# Designing a minibinder against a putative Entamoeba beta lactamase domain

The target is a putative beta lactamase domain from Entamoeba.

Target sequence: MAKLNSLIYSCLPTGIIQANCCILGNPETGNYIVTDVGGDADRVISRAKSIGLKKCIGVYFTHGHFDHVSGAKKIKELTGAPLCLHEKDIELYNNLPMQCDYFGVPEVSNLPPIDIILKGGDEINLDGHKGVVLHTPGHSPGSCSFYFKDEEIVINGDTLFAGSYGRTDLWGSSFSQLKASIKNVLFSLPMNTIVVTGHGSNTTIREAKKSNMICFA

Starting binder sequence: RELPLQAIRFLEEELRSNRRRFKRFMKKNSDPKLRARVKAQYDQSKRELEEALENAKRALAAS

This is the structural model for those sequences.
């Protein structure tokens, strides 16, 4: 658990590929959002409760890959919160059997429909604490990064990793889009912005601009 | 010097993986429209990754 201005957050790996789920909560109200539930929805809820949070008010997917959305059914059942995904990844989400076959992984199916279709520029509102949906395509067509300016954090899914960047050898991927998203959108954020990645360790915009492999590609 | 080499290795693996996934998909799927769509995406991805690899190789040579 970490404190980010007046909010708190906790990140835990979920599911068979250990995708990072971020819990971002308001300790005054107990309200929270989660990003990318790759599985383990019970553990996500238990973690939220363990840090004093009470009610999930939204589930925000950074992108529609199976390892970030496979917990959608269970988290919706446990919380009733709306599932949110960018319009350009709805095809991926709705065609998980084909996606899983393309990835060479066991099939995931029967996920509930997305409740809120996101677009770049949309607001995320947690009790007046505001984030913005940044459209950062490349790893997937609808990849998004959720930027909370006052908390100095961006939850970017699989766009940037510590030292590396998201692979672009997948369905609908584009290296040129990914590079543009990183250099023109993410690198324009303040240097001390913490990047919560989709897998592994956090990084910062400062560190990525200094030494990320994308800078040489 | 390490970072351009790491980028080269990463991009080379992406090219290999992209081809492997494409070949596997085409063997399993017979729908002509889906095959054409996947092939177009594969060809574009291959071109982009090849360009990125050349950029990384130039960065290595300049280091």
């Amino acid at each position: 658990m970490a404190k980010l201005n007046s909010l708190i957050y906790s990140c835990l790996p979920t599911g068979i590929i250990q995708a990072n789920c971020c819990i971002l909560g308001n300790p005054e109200t107990g309200n929270y959002i989660v990003t990318d539930v790759g599985g383990d929805a019970d553990r996500v809820i238990s973690r939220a409760k363990s840090i004093g949070l009470k009610k999930c008010i939204g589930v925000y997917f950074t992108h529609g890959h199976f390892d970030h959305v496979s917990g959608a059914k269970k988290i919706k059942e446990l919380t009733g919160a709306p599932l949110c995904l960018h319009e350009k990844d709805i095809e991926l989400y709705n065609n998980l059997p084909m996606q899983c076959d393309y990835f060479g992984v066991p099939e995931v199916s029967n996920l509930p429909p997305i409740d809120i279709i996101l677009k770049g520029g949309d607001e995320i509102n947690l009790d007046g604490h505001k984030g913005v949906v940044l459209h950062t395509p490349g790893h997937s067509p609808g990849s998004c990064s959720f930027y909370f300016k006052d908390e100095e954090i961006v939850i970017n899914g699989d766009t940037l990793f510590a030292g590396s960047y998201g692979r672009t050898d997948l369905w609908g991927s584009s290296f040129s889009q990914l590079k543009a998203s990183i250099k023109n959108v993410l690198f324009s954020l303040p240097m001390n912005t913490i990047v919560v990645t989709g897998h592994g360790s956090n990084t910062t915009i400062r560190e990525a601009k200094k030494s990320n492999m994308i800078c040489f590609a | 010097r390490e970072l351009p080499l790491q980028a080269i290795r990463f991009l080379e693996e992406e090219l290999r993986s992209n081809r492997r996934r494409f070949k596997r998909f085409m063997k399993k799927n017979s729908d002509p429209k889906l095959r054409a769509r996947v092939k177009a995406q594969y060809d574009q991805s291959k071109r982009e990754l090849e360009e990125a690899l050349e950029n990384a190789k130039r960065a290595l040579a300049a280091s």

All structures and outcomes here are computed predictions, not measurements.

## 1. Asn18 to Lys and Ala52 to Leu

Problem: The starting binder is the first template, the design to beat. Its Asn18, in helix 1, rests against target Asp169, and its Ala52, in helix 2, against target Phe175. What do lysine and leucine do there?

Solution: They are predicted to weaken binding greatly, and no reliable pose emerges. Either larger side chain may crowd the interface, but their effects cannot be separated.

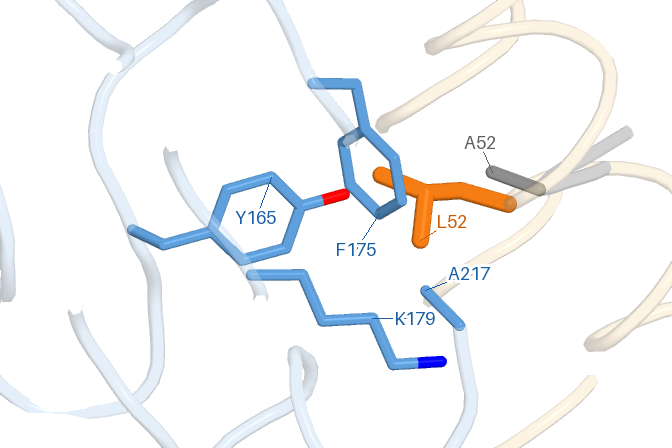
Ala52 to Leu is overlaid on the template's pose near target Phe175, with the old side chain gray, the new one orange and target residues blue. These views use one predicted model apiece and draw its polar contacts as dashes; the text counts only contacts that most of the models share.

## 2. Arg21 to Gly

Problem: In helix 1, binder Arg21 touches target Tyr102 and Leu170, hydrogen-bonds to the Phe103 backbone and lies near the positive Arg167. What if it becomes glycine?

Solution: Predicted affinity hardly changes, and the template stays. Glycine only grazes target Tyr102. Relief from charge repulsion may offset the lost contacts.

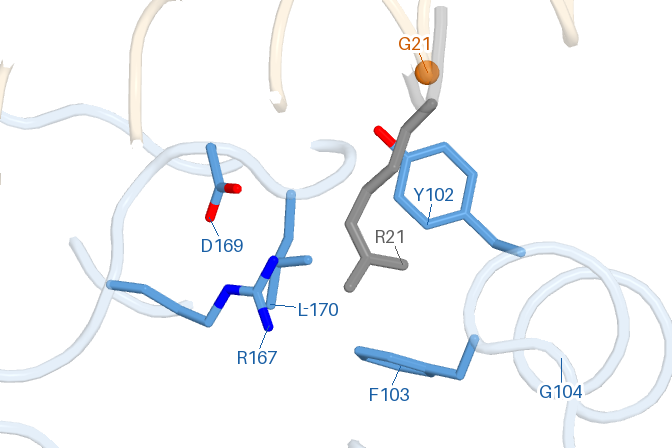
Arg21 to Gly is shown with target Tyr102, Phe103, Arg167 and Leu170.

## 3. Ala7 to Val and Glu48 to Gln

Problem: Binder Ala7, in helix 1, just brushes target Met213. Binder Glu48, in helix 2, hydrogen-bonds to target Ser174 and Ser176 and the backbone of Phe175 and Ser176. How do valine and glutamine fare?

Solution: Predicted affinity falls steeply, leaving no dependable pose. Valine's bulk or the loss of glutamate's charge could be responsible.

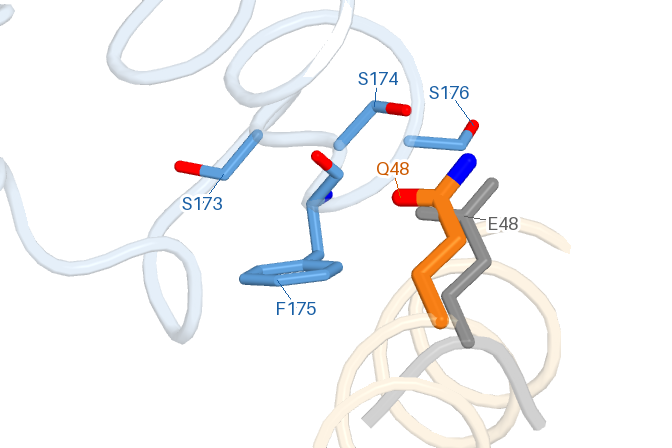
Glu48 to Gln is overlaid on the template's pose beside target Ser174, Phe175 and Ser176.

## 4. Leu3 to Tyr

Problem: Near the start of helix 1, binder Leu3 lies against target Ser211 and Phe216. What is the effect of tyrosine?

Solution: The predicted effect is strongly negative, and the variant cannot be placed with confidence. A rigid ring with a polar tip may fit this patch less well than leucine.

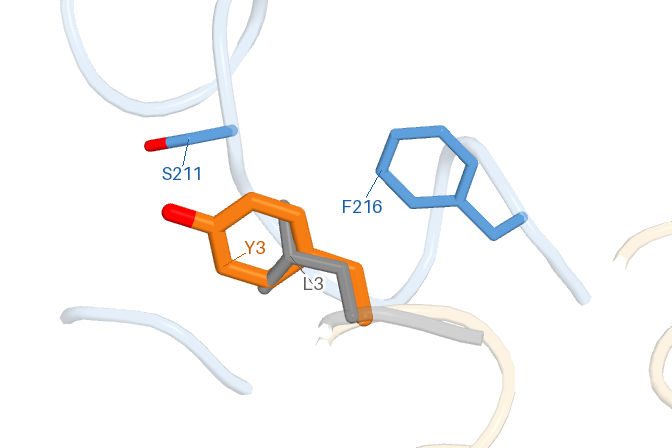
Leu3 to Tyr appears with target Ser211 and Phe216.

## 5. Arg21 to Leu

Problem: Binder Arg21 contacts target Tyr102, Phe103 and Leu170, close to Arg167. What happens with leucine?

Solution: The modelled interaction gets stronger, and this variant becomes the template. Leu21 sits against target Tyr102. Like glycine, it removes a positive charge near target Arg167, but it also preserves packing on the aromatic residue, which probably makes the difference.

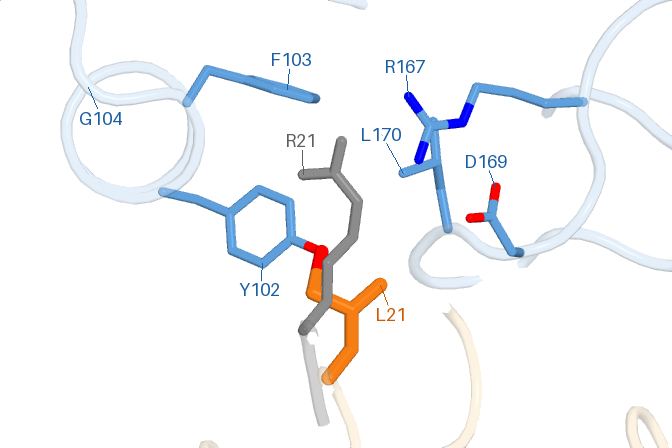
Arg21 to Leu is shown with target Tyr102, Arg167 and Leu170.

## 6. Glu14 to Gln and Ala52 to Asn

Problem: Binder Glu14, in helix 1, hydrogen-bonds to the side chain and backbone of target Thr168, near the negative Asp169. Binder Ala52 touches target Phe175. What follows when both become amides?

Solution: The pair is predicted to diminish binding sharply, with no trustworthy pose. A larger, polar asparagine may suit target Phe175 poorly, though this variant alone cannot assign blame.

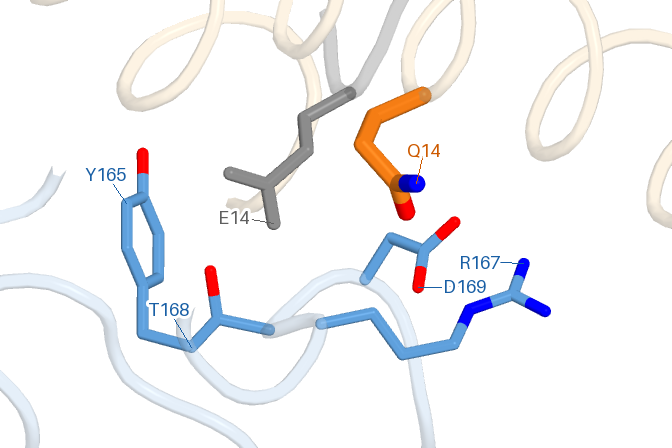
Glu14 to Gln appears with target Arg167, Thr168 and Asp169.

## 7. Leu21 to Lys

Problem: The template's Leu21 leans on target Tyr102. How does a long, positively charged lysine compare?

Solution: Predicted affinity falls a long way. The binder adopts another pose, in which Lys21 meets target Tyr165 and Met213 and hydrogen-bonds to the Tyr165 backbone. Returning a positive charge near target Arg167 may disfavor the earlier arrangement.

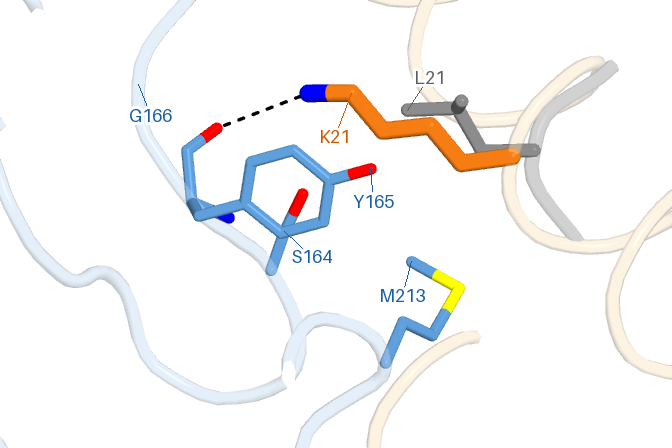
Leu21 to Lys is shown near target Tyr165 and Met213, with the template overlaid on the variant's pose.

## 8. Gln41 to Asn

Problem: In helix 2, binder Gln41 touches target Trp171 and hydrogen-bonds to the backbone of Leu170 and Gly172. What does a shorter amide do?

Solution: The modelled interaction gets much weaker. Asn41 still touches target Trp171, but the hydrogen bonds vanish, probably because it cannot reach the loop's backbone. A new contact between binder Ala7 and target Phe216 does not compensate.

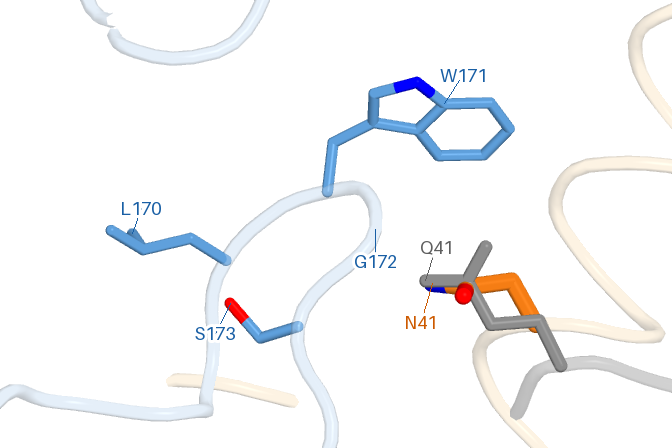
Gln41 to Asn is shown with target Leu170, Trp171 and Gly172.

## 9. Phe10 to Tyr and Leu21 to Glu

Problem: Binder Phe10, in helix 1, nestles against target Tyr165 and Met213, while binder Leu21 meets target Tyr102. What comes of adding a hydroxyl to one and making the other acidic?

Solution: The predicted effect is heavily negative, and the pose is uncertain. Both mutations bring polarity into hydrophobic contacts, so either could be the cause.

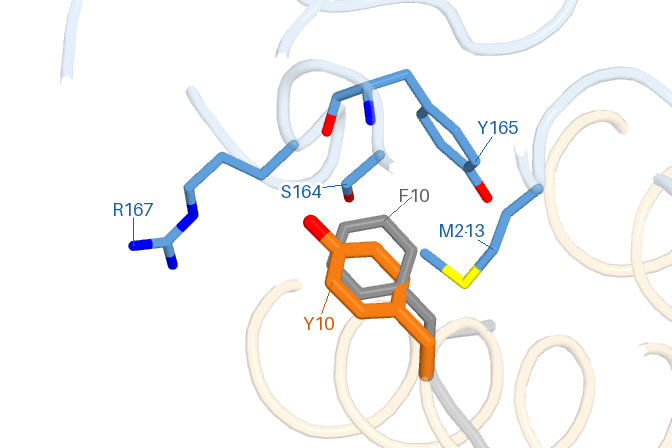
Phe10 to Tyr is overlaid on the template's pose near target Tyr165 and Met213.

## 10. Glu14 to Gln

Problem: Binder Glu14 hydrogen-bonds to target Thr168 beside the acidic Asp169. What does glutamine do on its own?

Solution: It is predicted to boost binding and joins Leu21 in the template. Gln14 keeps the bonds to target Thr168 and settles against Arg167 and Asp169, plausibly because a neutral amide escapes repulsion. This points to Ala52 to Asn as the liability in variant 6.

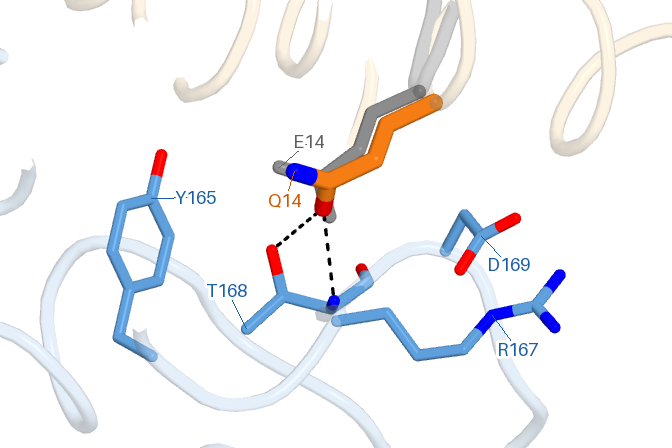
Glu14 to Gln is shown with target Tyr165, Arg167, Thr168 and Asp169.

## 11. Gln14 to Tyr and Leu21 to Ile

Problem: Binder Gln14 engages target Arg167, Thr168 and Asp169, and binder Leu21 touches target Tyr102. How do tyrosine and isoleucine compare?

Solution: Together they are predicted to weaken binding severely, and no convincing pose is found. Tyrosine may be too bulky to reproduce the amide's bonds, or isoleucine's different branching may spoil the packing.

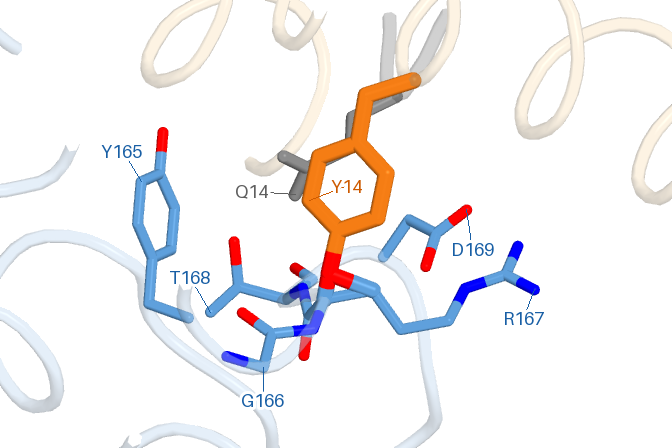
Gln14 to Tyr appears with target Tyr165, Arg167, Thr168 and Asp169.

## 12. Glu48 to Asp

Problem: Binder Glu48 hydrogen-bonds along target Ser174, Phe175 and Ser176. What happens with a shorter acid?

Solution: The predicted effect is roughly neutral, so the template keeps Glu48. Asp48 bonds to the same partners, while some contacts elsewhere shift. The site appears to accept a carboxylate at either length.

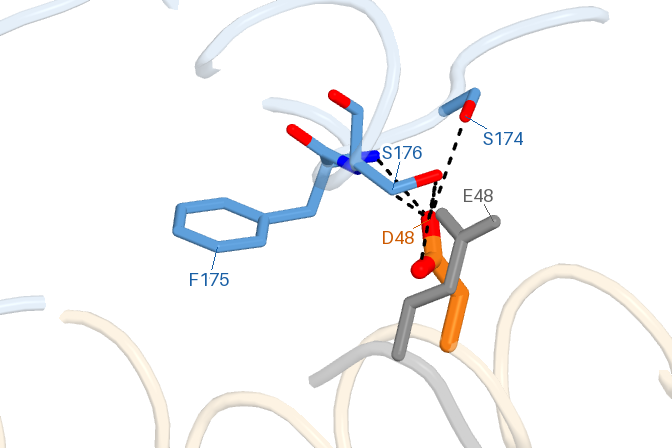
Glu48 to Asp is shown with target Ser174, Phe175 and Ser176.

## 13. Glu48 to Asn

Problem: Asparagine resembles aspartate in size but is uncharged. What happens when it replaces binder Glu48 against target Ser174, Phe175 and Ser176?

Solution: Predicted affinity falls sharply. Asn48 retains bonds to target Ser176 and the Phe175 backbone but loses Ser174, and binder Gln41 lets go of target Gly172. Since aspartate is tolerated, charge probably matters more than length: a carboxylate accepts hydrogen bonds well from hydroxyls and backbone amides. Variant 3 fits this reading.

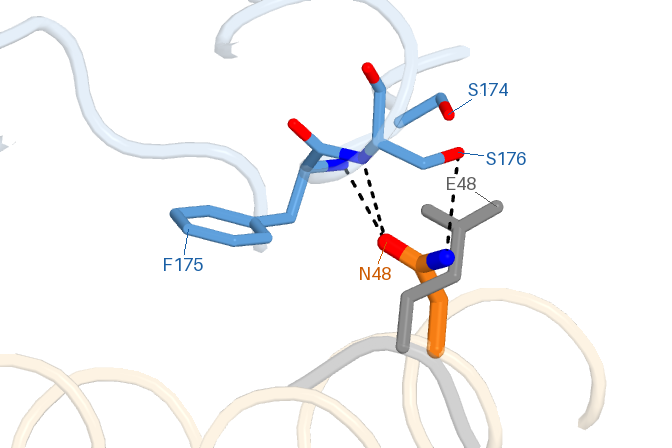
Glu48 to Asn appears with target Ser174, Phe175 and Ser176.

## 14. Ser17 to Glu

Problem: In helix 1, binder Ser17 hydrogen-bonds to target Arg167 and Asp169. How does glutamate fare beside these opposite charges?

Solution: The modelled interaction gets far weaker. Glu17 makes only glancing contact with either residue. It is probably too long for serine's niche, and target Asp169 may repel it.

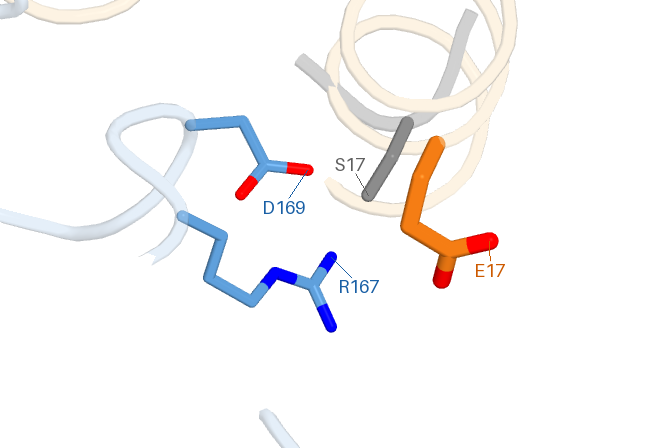
Ser17 to Glu is shown with target Arg167 and Asp169.

## 15. Lys33 to Ala and Gln41 to His

Problem: In the template's helix 2, Lys33 has no lasting target contact, and Gln41 hydrogen-bonds to the backbone of target Gly172. What do alanine and histidine bring?

Solution: Predicted affinity rises, and both mutations enter the template. His41 lies against target Trp171 and Gly172 and hydrogen-bonds to the backbone of Gly172 and Ser173. Binder Gln14 also gains a bond to target Tyr165, though it loses packing on Arg167 and Asp169. Binder Ala33 still has no regular partner, so histidine's ability to both pack and bond is the likelier cause, but neither mutation is tested alone.

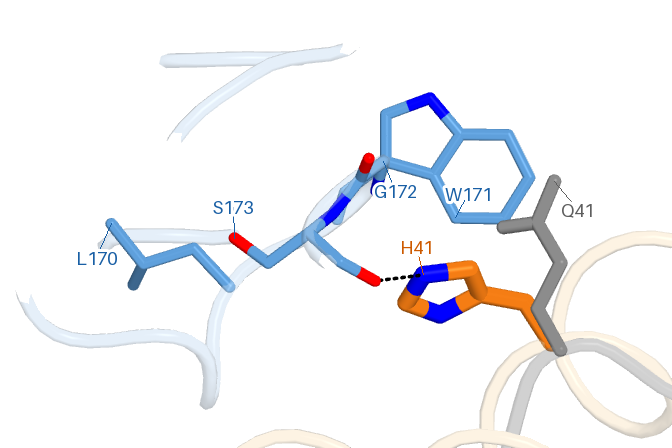
Gln41 to His is shown with target Trp171, Gly172 and Ser173.

## 16. Asp43 to Lys

Problem: Binder Asp43, in helix 2, makes no persistent contact with the target. What does reversing its charge do?

Solution: The modelled interaction stays about as strong, and the template is unchanged. Lys43 finds no stable partner either, probably lying too far from the target for its charge to matter.

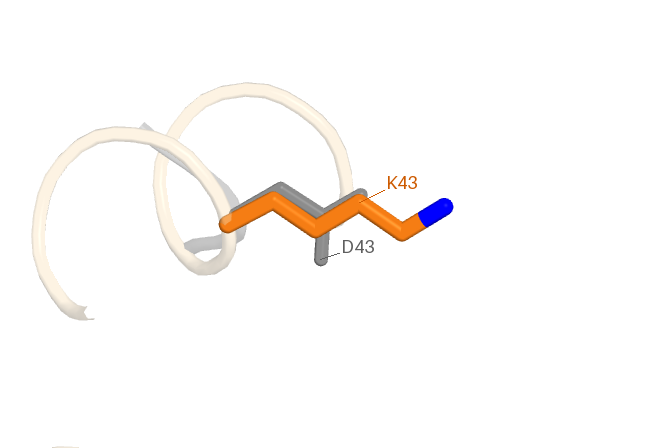
Asp43 to Lys is shown with no target residue close enough to draw.

## 17. Lys46 to Arg

Problem: Binder Lys46, also in helix 2, lacks a consistent target partner. What is the effect of arginine?

Solution: Predicted affinity holds roughly level, and the mutation is not kept. Arg46 preserves the charge and remains outside the interface, which likely explains the result.

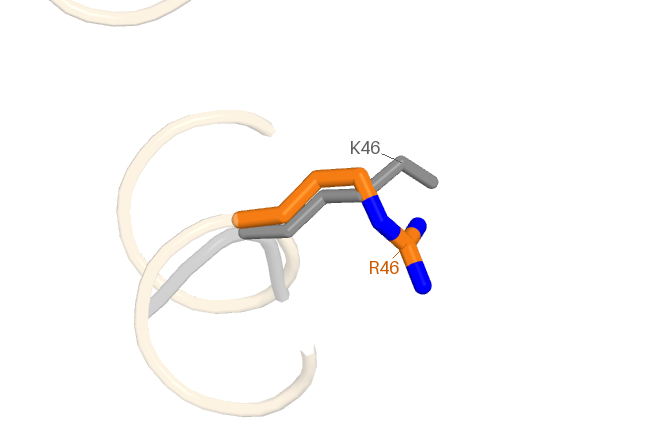
Lys46 to Arg appears without any target residue nearby.

## 18. Val38 to Gly

Problem: In helix 2, binder Val38 rests on target Trp171. What follows from removing its side chain?

Solution: The predicted effect is negligible, and the template retains valine. Gly38 scarcely reaches target Trp171, but binder Phe25 now contacts that residue, perhaps making up the loss.

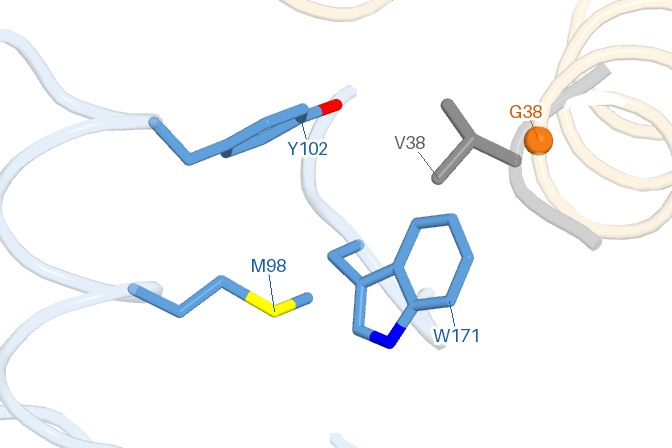
Val38 to Gly is shown with target Met98, Tyr102 and Trp171.

## The best design and what the predictions favor

The best design is variant 15, carrying Glu14 to Gln, Arg21 to Leu, Lys33 to Ala and Gln41 to His. Its predicted binding is far stronger than the starting binder's, and its interface is modelled with confidence.

Final binder sequence: RELPLQAIRFLEEQLRSNRRLFKRFMKKNSDPALRARVKAHYDQSKRELEEALENAKRALAAS

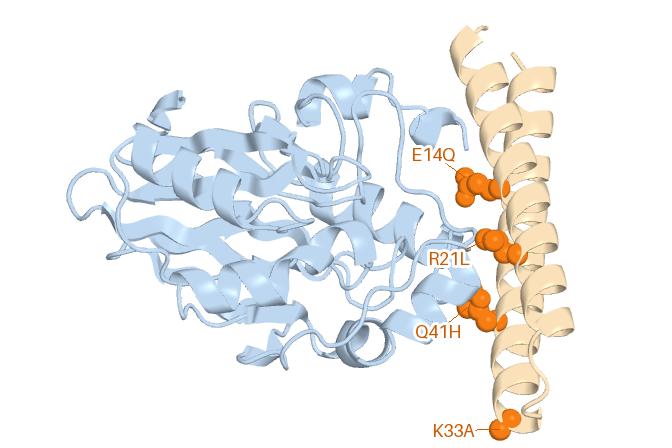
The final complex shows the target in pale blue and the binder in pale orange, with side chains that differ from the start as orange spheres.

Near target Arg167 and Asp169, the predictions favor uncharged side chains on binder helix 1: glutamine at 14 to hydrogen-bond with target Thr168, a small serine at 17, and leucine at 21 against target Tyr102. Farther out, salt bridges join binder Lys28 to target Asp101 and binder Arg37 to target Glu91, though no variant tests them.

On helix 2, they favor an acid at 48 for target Ser174 to Ser176, and a side chain at 41, such as histidine, that reaches the backbone around target Trp171. They also favor keeping binder Leu3 against target Phe216 and a small, nonpolar Ala52 against target Phe175. Binder Phe10 supplies further packing but is never mutated alone. Binder positions 38, 43 and 46 tolerate the changes tried.

The changes to avoid, as modelled, are tyrosine at 3, glutamate at 17, positive charge at 21, a shortened amide at 41, loss of charge at 48 and probably extra bulk at 52.